# Mutational analysis of a minibinder against a Rhodobacterales Hint domain protein

The target is a Hedgehog/Intein (Hint) domain-containing protein from Rhodobacterales, possibly a single domain of it. Its site comprises an exposed strand and the neighbouring helices and loops.

Target sequence: MRFQPELQALAPWVAAFGITPQTRISTPNGTREARDLRIGDMVETRDHGPQPVTNVREAFAAPSERNHYPVRIAKGALGFGIPHADLNVGPQHRVLFEHIRVPLMFGTDAALVRAKSLAVSHPDVKVTRTDMPVSYIQISLEEQGVIFAEGVPIETILPEGECDLDYMTLRSWELMAAVA

Starting minibinder, 94 residues: DDGEPNAKVTFTVIDAQGNELGREVIRIPKSLVDDVIASAVEEMDRLNEEFKKGPDRDKRVVLFVDRDVDDEKDTVKLNITAVIFGKDDDRLPD

The predicted pose of the binder on its target:
């Protein structure tokens, strides 16, 4: 057996990222369920207009602790009718948060937060404990972007779960301060 | 049409450090791709339950599935990668 450097990009923590297969993604022609996206399909992005999908990966995990439990963001929990339906995301997945206090406290229009951090600070965002395997769809673009899942701006996925977006990521305590 | 083997499925098993522990390639009709994925997920779940009950109770398996559908050639490429790791190996680096 020979060491394959590209296989190192499939780290086990990446299975904590993604959206559930039925999640509706905004496209130029309406919405498409995440499980129906294919390489080459165009998706709307916040900062760069429509961009083509370069990969769609499905991750499966059996939850052993809180590391893989989905975070459920209830319909409308983020204001303005967003999400348009309940949104289930991996706990490590970064969501772009736009709150009036973010510019005042951090000097930026919006900031990324991990889904698990929202569950700590928001009454309508909850970790979903389950004994069943979880399934996440991971959508990638050529360059990382922000797409819309049930209307919620979320990151696309890089191979090791890293972030190249030009937004700061809030810690849980910073998020609690912003929404208090 | 009649079960032509128009899907290539590559199974790869790696450890948390990315070392390849095994690789198998099969060819099946593309109509069976979802059944193969479902079977792989059932095996992952079974292995995780077995690990919890035995001497390897700190080990886990996750799966990654990459699918590339070519409608022009009427083919599917399917990569299924199982990652076997220790309980502490799934922490995101800080």
């Amino acid at each position: 057996m020979r060491f394959q450097p590209e296989l190192q990009a499939l780290a086990p923590w990446v299975a904590a990222f993604g959206i559930t297969p039925q999640t509706r993604i905004s496209t130029p022609n309406g919405t498409r369920e995440a499980r129906d996206l294919r390489i080459g399909d165009m998706v709307e992005t916040r900062d760069h207009g429509p961009q083509p999908v370069t990969n769609v990966r499905e991750a499966f995990a059996a939850p052993s602790e809180r590391n893989h439990y989905p975070v459920r963001i209830a319909k409308g929990a983020l204001g303005f009718g967003i999400p348009h339906a309940d949104l289930n995301v991996g706990p490590q997945h970064r969501v772009l948060f736009e709150h009036i206090r973010v510019p005042l406290m951090f000097g930026t229009d919006a900031a990324l937060v991990r889904a698990k951090s929202l569950a700590v600070s928001h009454p309508d965002v909850k970790v979903t404990r389950t004994d069943m395997p979880v399934s996440y769809i991971q959508i990638s673009l050529e360059e990382q972007g922000v797409i819309f899942a049930e209307g919620v701006p979320i990151e696309t996925i890089l191979p090791e779960g890293e972030c190249d977006l030009d937004y700061m990521t809030l810690r849980s305590w910073e998020l609690m301060a912003a929404v208090a | 049409d009649d079960g032509e083997p128009n899907a290539k499925v590559t199974f790869t098993v790696i450890d948390a450090q990315g070392n390849e522990l095994g690789r198998e390639v099969i060819r099946i009709p593309k109509s069976l791709v979802d059944d193969v994925i479902a079977s792989a997920v059932e095996e992952m779940d079974r292995l995780n339950e077995e690990f919890k009950k035995g001497p390897d109770r700190d080990k886990r398996v996750v799966l990654f599935v990459d699918r590339d559908v070519d409608d022009e050639k009427d083919t599917v490429k399917l990569n299924i990668t199982a990652v076997i790791f220790g309980k502490d190996d799934d922490r995101l680096p800080d």

Initially, binder Leu63 and Val65, in the third strand, form backbone hydrogen bonds with target Phe60 and Glu58, respectively. The binder's first helix covers target Phe60 and Pro133, its fourth strand meets target Leu10 and Pro12, and its tail reaches target Trp13.

Each candidate adds binder mutations to the working design, the best so far, and is compared with it. All structures and outcomes come from computational prediction, not from experiment.

## p.Leu21Phe and p.Thr81Glu

According to the model, p.Leu21Phe with p.Thr81Glu likely diminishes binding greatly. In the binder's fourth strand, Thr81 rests against target Leu10, whereas glutamate only grazes target Arg57, and the pose shifts. A charge beside leucine may be unfavourable, although binder position 21, outside the interface, could act through the fold.

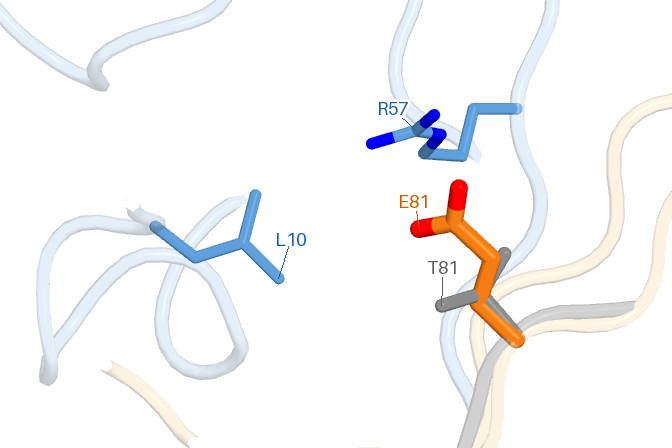
The p.Thr81Glu site with target Leu10 and Arg57; close-ups show the old side chain in gray, the new in orange and target residues in blue. These views use one predicted model apiece and draw its polar contacts as dashes; only those that persist from model to model count as bonds in the text.

## p.Gly22Ala, p.Leu63Phe, p.Asp89Leu and p.Leu92Ile

The variant carrying p.Gly22Ala, p.Leu63Phe, p.Asp89Leu and p.Leu92Ile is expected to bind far less tightly than the working design. Binder Phe63 preserves the backbone bond to target Phe60, and binder Ile92 reaches target Phe17 and Gln92 as well as Trp13. The other mutations leave their contacts unchanged, so the interface does not explain the loss.

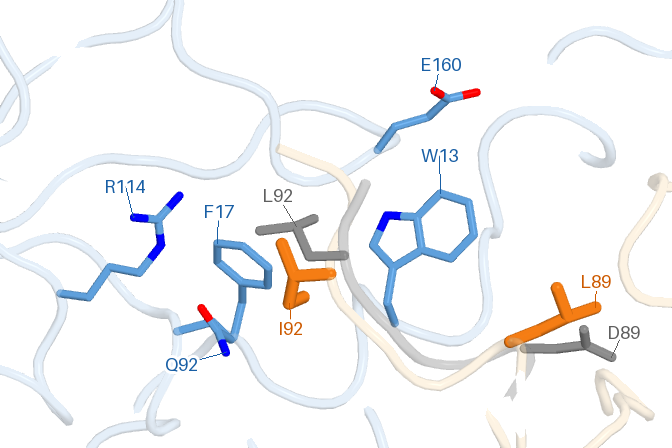
The p.Leu92Ile and p.Asp89Leu sites with target Trp13, Phe17 and Gln92.

## p.Asn19Val and p.Val65Arg

The predicted verdict on p.Asn19Val with p.Val65Arg is worsened binding. Binder Arg65 keeps the strand pairing and adds a salt bridge to target Glu58, while loop position 19 stays off the target. Valine's preference for strands may matter more than an exposed charge pair, though neither mutation is tested alone.

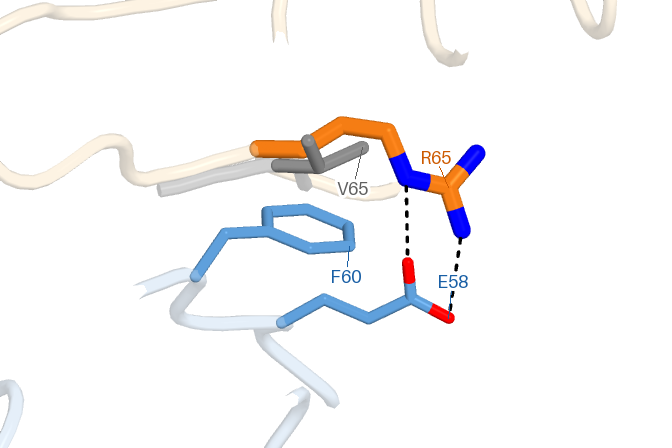
The p.Val65Arg site with target Glu58 and Phe60.

## p.Gly18Tyr, p.Val62Leu, p.Leu63Trp and p.Asp66Tyr

The model suggests that p.Gly18Tyr, p.Val62Leu, p.Leu63Trp and p.Asp66Tyr together weaken binding severely. Beforehand, binder Val62 contacts target Ala15 and Ala61, and binder Asp66 forms a hydrogen bond with target Asn55 and a salt bridge with target Arg57. The mutant cannot be placed reliably, so crowding along the pairing strand remains a conjecture.

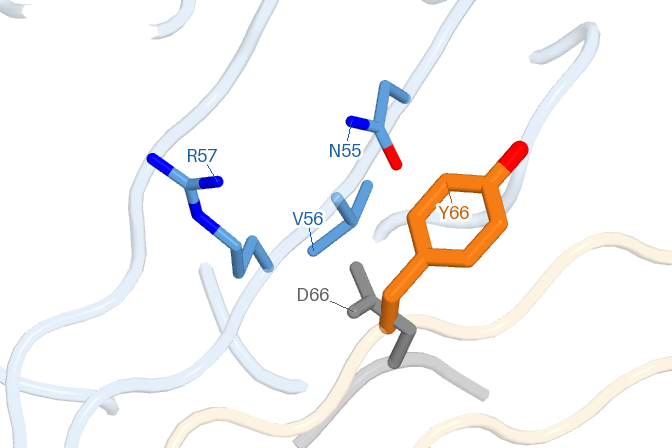
The p.Asp66Tyr site with target Asn55, Val56 and Arg57.

## p.Gln17Leu and p.Asp68Tyr

With p.Gln17Leu and p.Asp68Tyr, the binder is expected to hold the target less tightly. Binder Tyr68 lies against target Ile39, which aspartate only brushes, but the pose moves and binder Phe64 and Thr81 lose target Leu10. The local gain may come at the expense of the wider fit. Binder position 17 makes no lasting contact in either form.

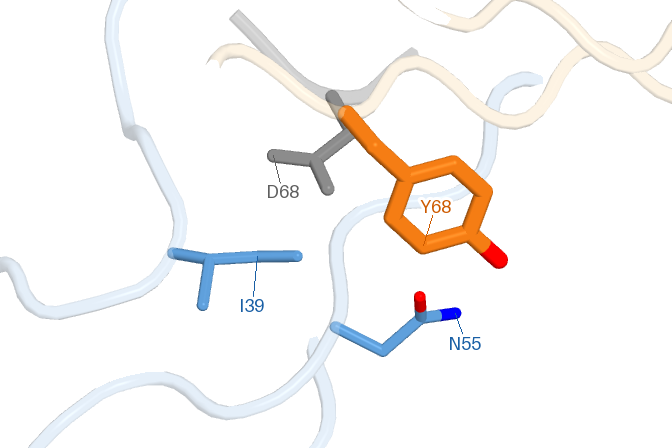
The p.Asp68Tyr site with target Ile39 and Asn55.

## p.Met44Ile and p.Lys87Ile

For p.Met44Ile with p.Lys87Ile, the computed verdict is weaker binding. From the binder's helix, Met44 reaches target Phe60, Ala61 and Pro133; isoleucine engages none of them. Binder Ile87 gains a contact with target Glu65. The loss of methionine's long, flexible side chain is a plausible cause, though it is not isolated.

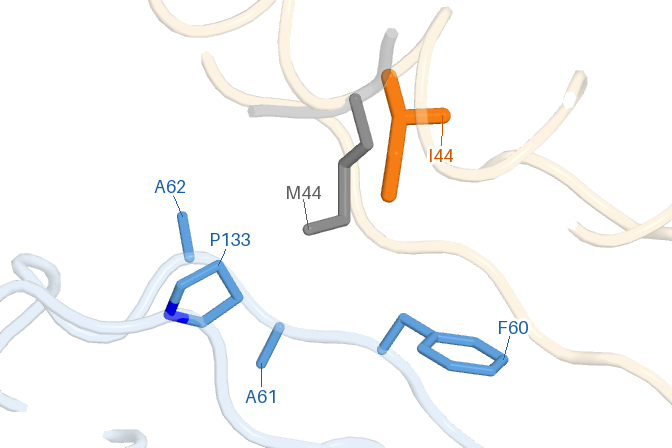
The p.Met44Ile site with target Phe60, Ala61, Ala62 and Pro133.

## p.Leu21Glu, p.Leu63Gly, p.Asp68Gln and p.Phe85Glu

By the model's account, combining p.Leu21Glu, p.Leu63Gly, p.Asp68Gln and p.Phe85Glu likely reduces binding sharply. No dependable arrangement of the complex emerges. In the working design, binder Leu63 meets target Phe60 and binder Phe85 meets target Pro12. Glycine may loosen the pairing strand, and glutamate may substitute poorly for hydrophobic residues.

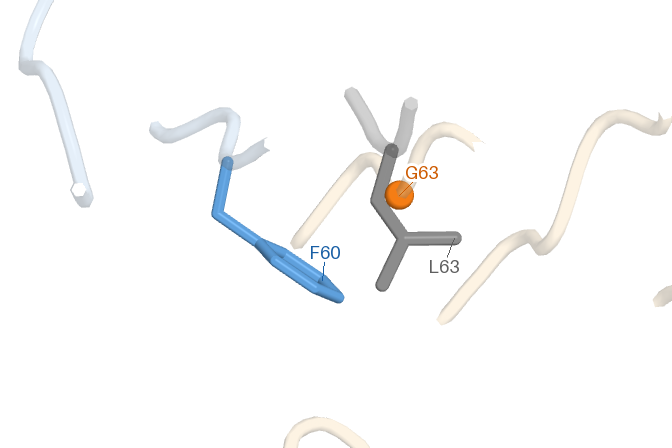
The p.Leu63Gly site with target Phe60.

## p.Glu20Gln and p.Leu63Ala

The p.Glu20Gln and p.Leu63Ala variant is predicted to bind about as well as the working design, which stays unchanged. Binder Ala63 still touches target Phe60 and keeps the backbone bond, while binder position 20 still skims target Leu7. Leucine's full bulk therefore appears dispensable here.

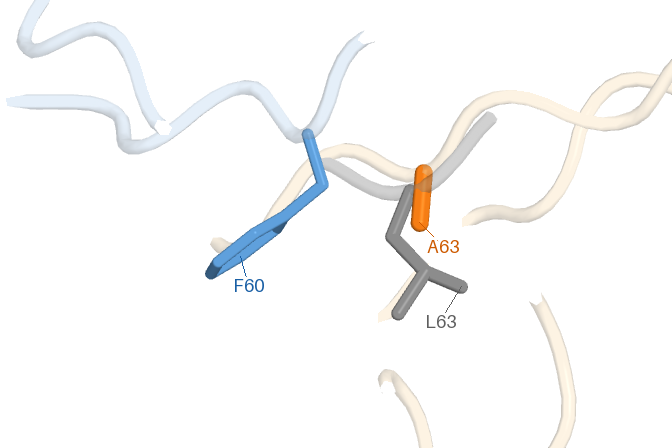
The p.Leu63Ala site with target Phe60.

## p.Asp66Tyr and p.Asp90Ile

The modelled verdict on p.Asp66Tyr with p.Asp90Ile is much poorer binding. Binder Tyr66 leans on target Phe3 and Asn55 but forfeits aspartate's polar bonds to target Asn55 and Arg57. In the binder's tail, Ile90 loses the hydrogen bond to target Asn67, and Pro93 leaves target Trp13. Either set of losses could contribute.

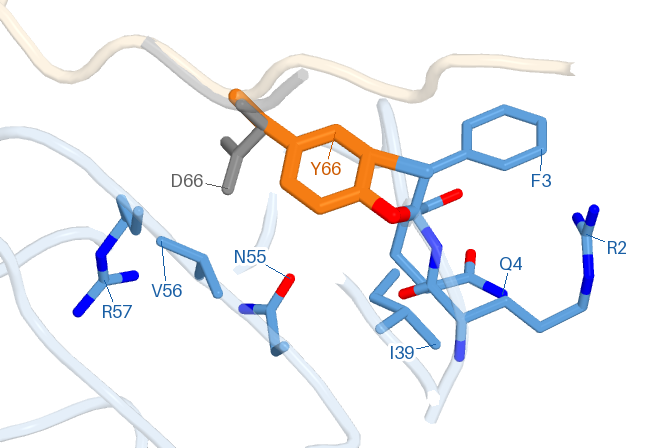
The p.Asp66Tyr site with target Phe3, Asn55 and Arg57.

## p.Glu20Val, p.Asp45Val, p.Asp89Glu and p.Arg91Lys

According to the model, p.Glu20Val, p.Asp45Val, p.Asp89Glu and p.Arg91Lys together likely enhance binding. In the binder's helix, Asp45 contacts target Pro133, while valine also covers target Ala62 and Pro63, a nonpolar patch that plausibly suits it better. Binder Val20 loses a faint contact with target Leu7, and the conservative tail mutations remain peripheral. Credit belongs to the set, and all four enter the working design.

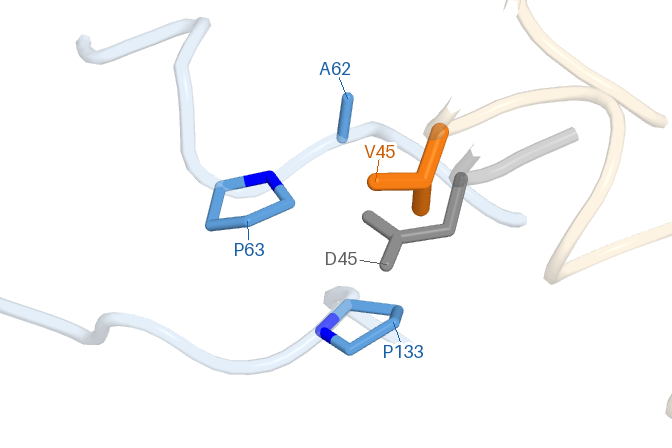
The p.Asp45Val site with target Ala62, Pro63 and Pro133.

## p.Pro5Leu and p.Leu92Ala

The variant with p.Pro5Leu and p.Leu92Ala is expected to bind about as tightly as the new working design, and is not retained. Binder Ala92 gives up target Phe17 but keeps target Trp13, suggesting that a small side chain suffices. Binder position 5 remains outside the interface.

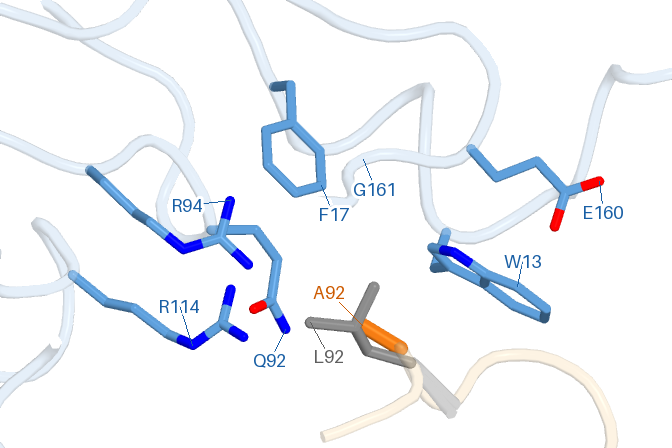
The p.Leu92Ala site with target Trp13 and Phe17.

## p.Ile37Met, p.Arg60Gln, p.Phe64His and p.Glu89Pro

For p.Ile37Met, p.Arg60Gln, p.Phe64His and p.Glu89Pro, the predicted verdict is greatly worsened binding. Binder Gln60 lacks arginine's salt bridge to target Glu65. Binder His64 gains a hydrogen bond to target Arg57 but loses phenylalanine's contacts with target Leu10, Ala15 and Ala59. Binder positions 37 and 89 keep their partners, so the lost charge pair or a polar ring in a largely nonpolar patch may be responsible.

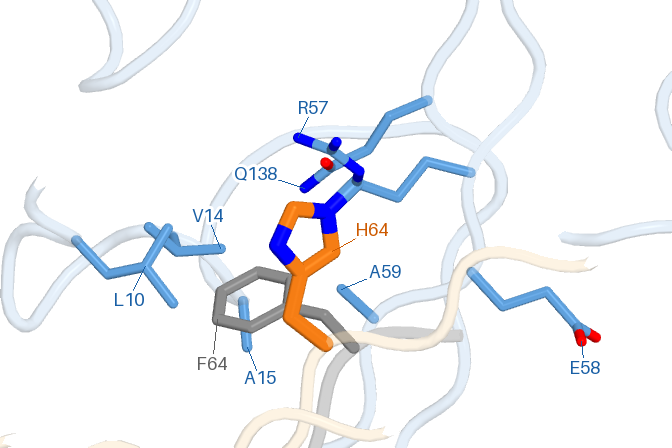
The p.Phe64His site with target Leu10, Val14, Ala15, Arg57 and Ala59.

## p.Asp66Tyr, p.Asp68Glu, p.Glu89Asn and p.Pro93Leu

The model indicates that p.Asp66Tyr, p.Asp68Glu, p.Glu89Asn and p.Pro93Leu jointly diminish binding. Binder Tyr66 again lacks the polar bonds to target Asn55 and Arg57, and binder Leu93 loses proline's contact with target Trp13. The other positions have little or no contact. Every candidate with Tyr66 fares worse, which implicates it without isolating it.

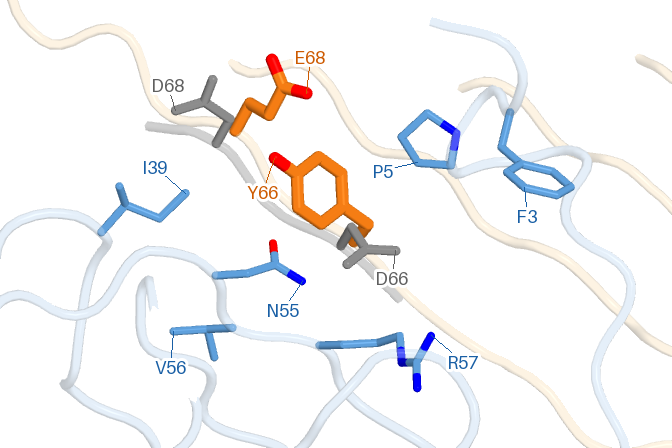
The p.Asp66Tyr and p.Asp68Glu sites with target Ile39, Asn55 and Arg57.

## p.Phe64Ala, p.Asp68Arg, p.Asp71Thr and p.Leu92Ile

A binder bearing p.Phe64Ala, p.Asp68Arg, p.Asp71Thr and p.Leu92Ile is predicted to bind about as well as the working design, and is not adopted. Binder Ala64 retains only target Leu10, and binder Thr71 loses a salt bridge to target Arg38. New contacts, from binder Arg68 to target Phe3 and binder Ile92 to target Gln92, may compensate. Alternatively, the phenyl ring may matter less than its contacts suggest.

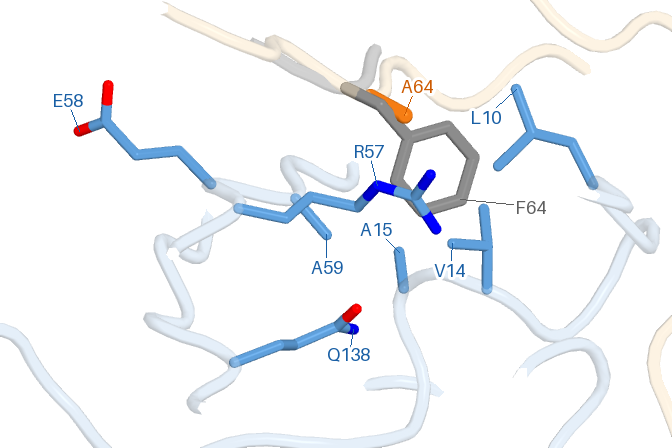
The p.Phe64Ala site with target Leu10, Val14, Ala15, Arg57 and Ala59.

## p.Arg60Lys and p.Lys91Leu

The computed verdict on p.Arg60Lys with p.Lys91Leu is essentially steady binding, and the working design stands. Binder Lys60 preserves the salt bridge to target Glu65, suggesting that either positive residue serves. Binder position 91 makes only glancing contact with target Trp13 in both forms.

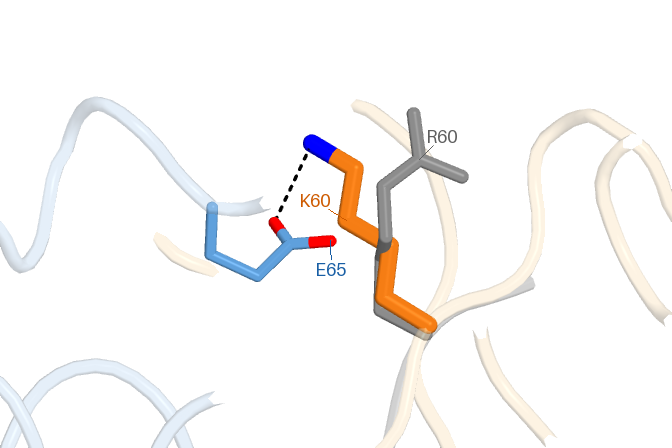
The p.Arg60Lys site with target Glu65.

## p.Gly86Thr and p.Leu92Ala

By the model's account, p.Gly86Thr with p.Leu92Ala likely strengthens binding, and both are carried forward. Binder Ala92 keeps target Trp13 and exchanges target Phe17 for Gln92. Binder Asp90 gains contact with target Trp13 and a hydrogen bond to target Asn67, although it nears the like-charged target Glu65. Binder Asp66 loses its salt bridge, and binder Thr81 leaves target Leu10.

Binder Thr86 has no stable target contact. Because p.Leu92Ala is neutral alongside p.Pro5Leu, threonine may help by stiffening the fourth strand and positioning the tail, but it is never tested alone.

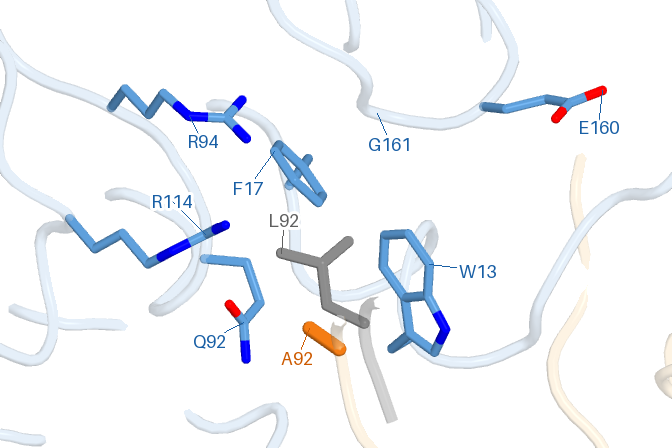
The p.Leu92Ala site with target Trp13, Phe17 and Gln92.

## p.Lys52Gln and p.Phe64Ile

The p.Lys52Gln and p.Phe64Ile variant is expected to bind less tightly than the updated working design. Binder Gln52 gains a hydrogen bond to target Ser64, but binder Ile64 misses target Val14 and Ala15, and contacts around target Pro12 are lost. Since alanine is tolerated at binder position 64 in another combination, isoleucine's branched shape or the differing context is a likelier explanation than size alone.

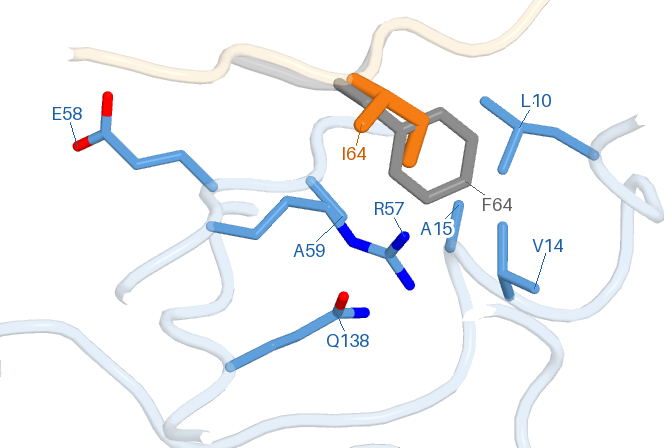
The p.Phe64Ile site with target Leu10, Val14, Ala15, Arg57 and Ala59.

## p.Phe85His and p.Pro93Leu

For p.Phe85His with p.Pro93Leu, the predicted verdict is worsened binding. Binder His85 still meets target Pro12. Binder Leu93, however, leaves target Trp13 and merely skirts target Lys116, while binder Asp90 loses its hydrogen bond to that tryptophan's backbone. Proline's rigid ring may help seat the tail, although histidine could also contribute to the decline.

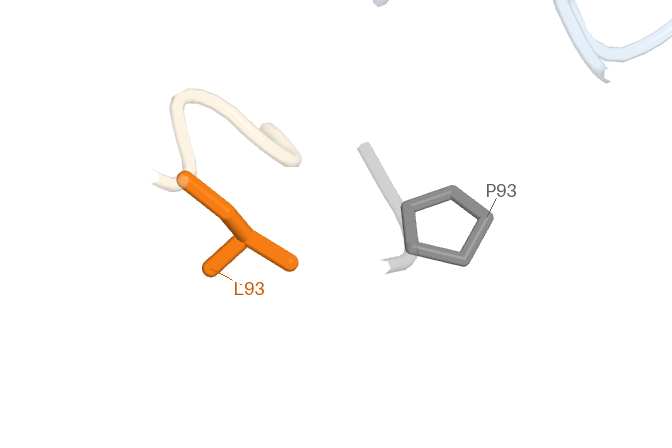
The p.Pro93Leu site, with the old binder laid onto the new pose and no target residue near enough to draw.

## What the target wants from a binder

The best design overall carries p.Glu20Val, p.Asp45Val, p.Gly86Thr, p.Asp89Glu, p.Arg91Lys and p.Leu92Ala. It is predicted to bind far better than the starting design, with a confidently modelled interface.

Final sequence: DDGEPNAKVTFTVIDAQGNVLGREVIRIPKSLVDDVIASAVEEMVRLNEEFKKGPDRDKRVVLFVDRDVDDEKDTVKLNITAVIFTKDEDKAPD

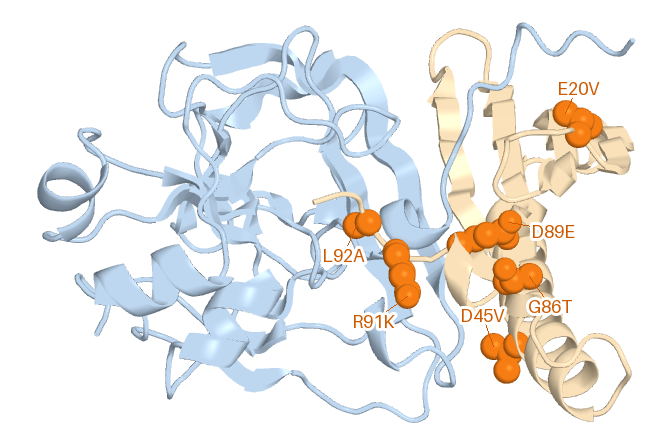
The whole final complex, with the target in pale blue, the binder in pale orange and side chains that differ from the start as orange spheres.

The predictions favor a binder strand paired with target Glu58 and Phe60, with leucine or alanine at binder position 63 and valine at 65. Beside it, nonpolar binder residues Ile37, Val41, Met44 and Val45 cover the target surface around Phe60, Ala62 and Pro133. Binder Phe64 spans the patch around target Val14, although alanine is tolerated in one combination, and binder Val83 and Phe85 cover target Pro12.

Among polar contacts, the predictions favor a positive residue at binder position 60, facing target Glu65, and aspartate at binder position 66, beside target Asn55 and Arg57. The binder's tail fares best with Asp90, Ala92 and Pro93 around target Trp13, preceded by Thr86.

The binder substitutions to avoid, on these predictions, are glycine or aromatics at 63, tyrosine at 66 and leucine at 93, and more tentatively isoleucine at 44, histidine or isoleucine at 64, arginine at 65 and glutamate at 81. Because every candidate combines mutations, each of these preferences remains an inference.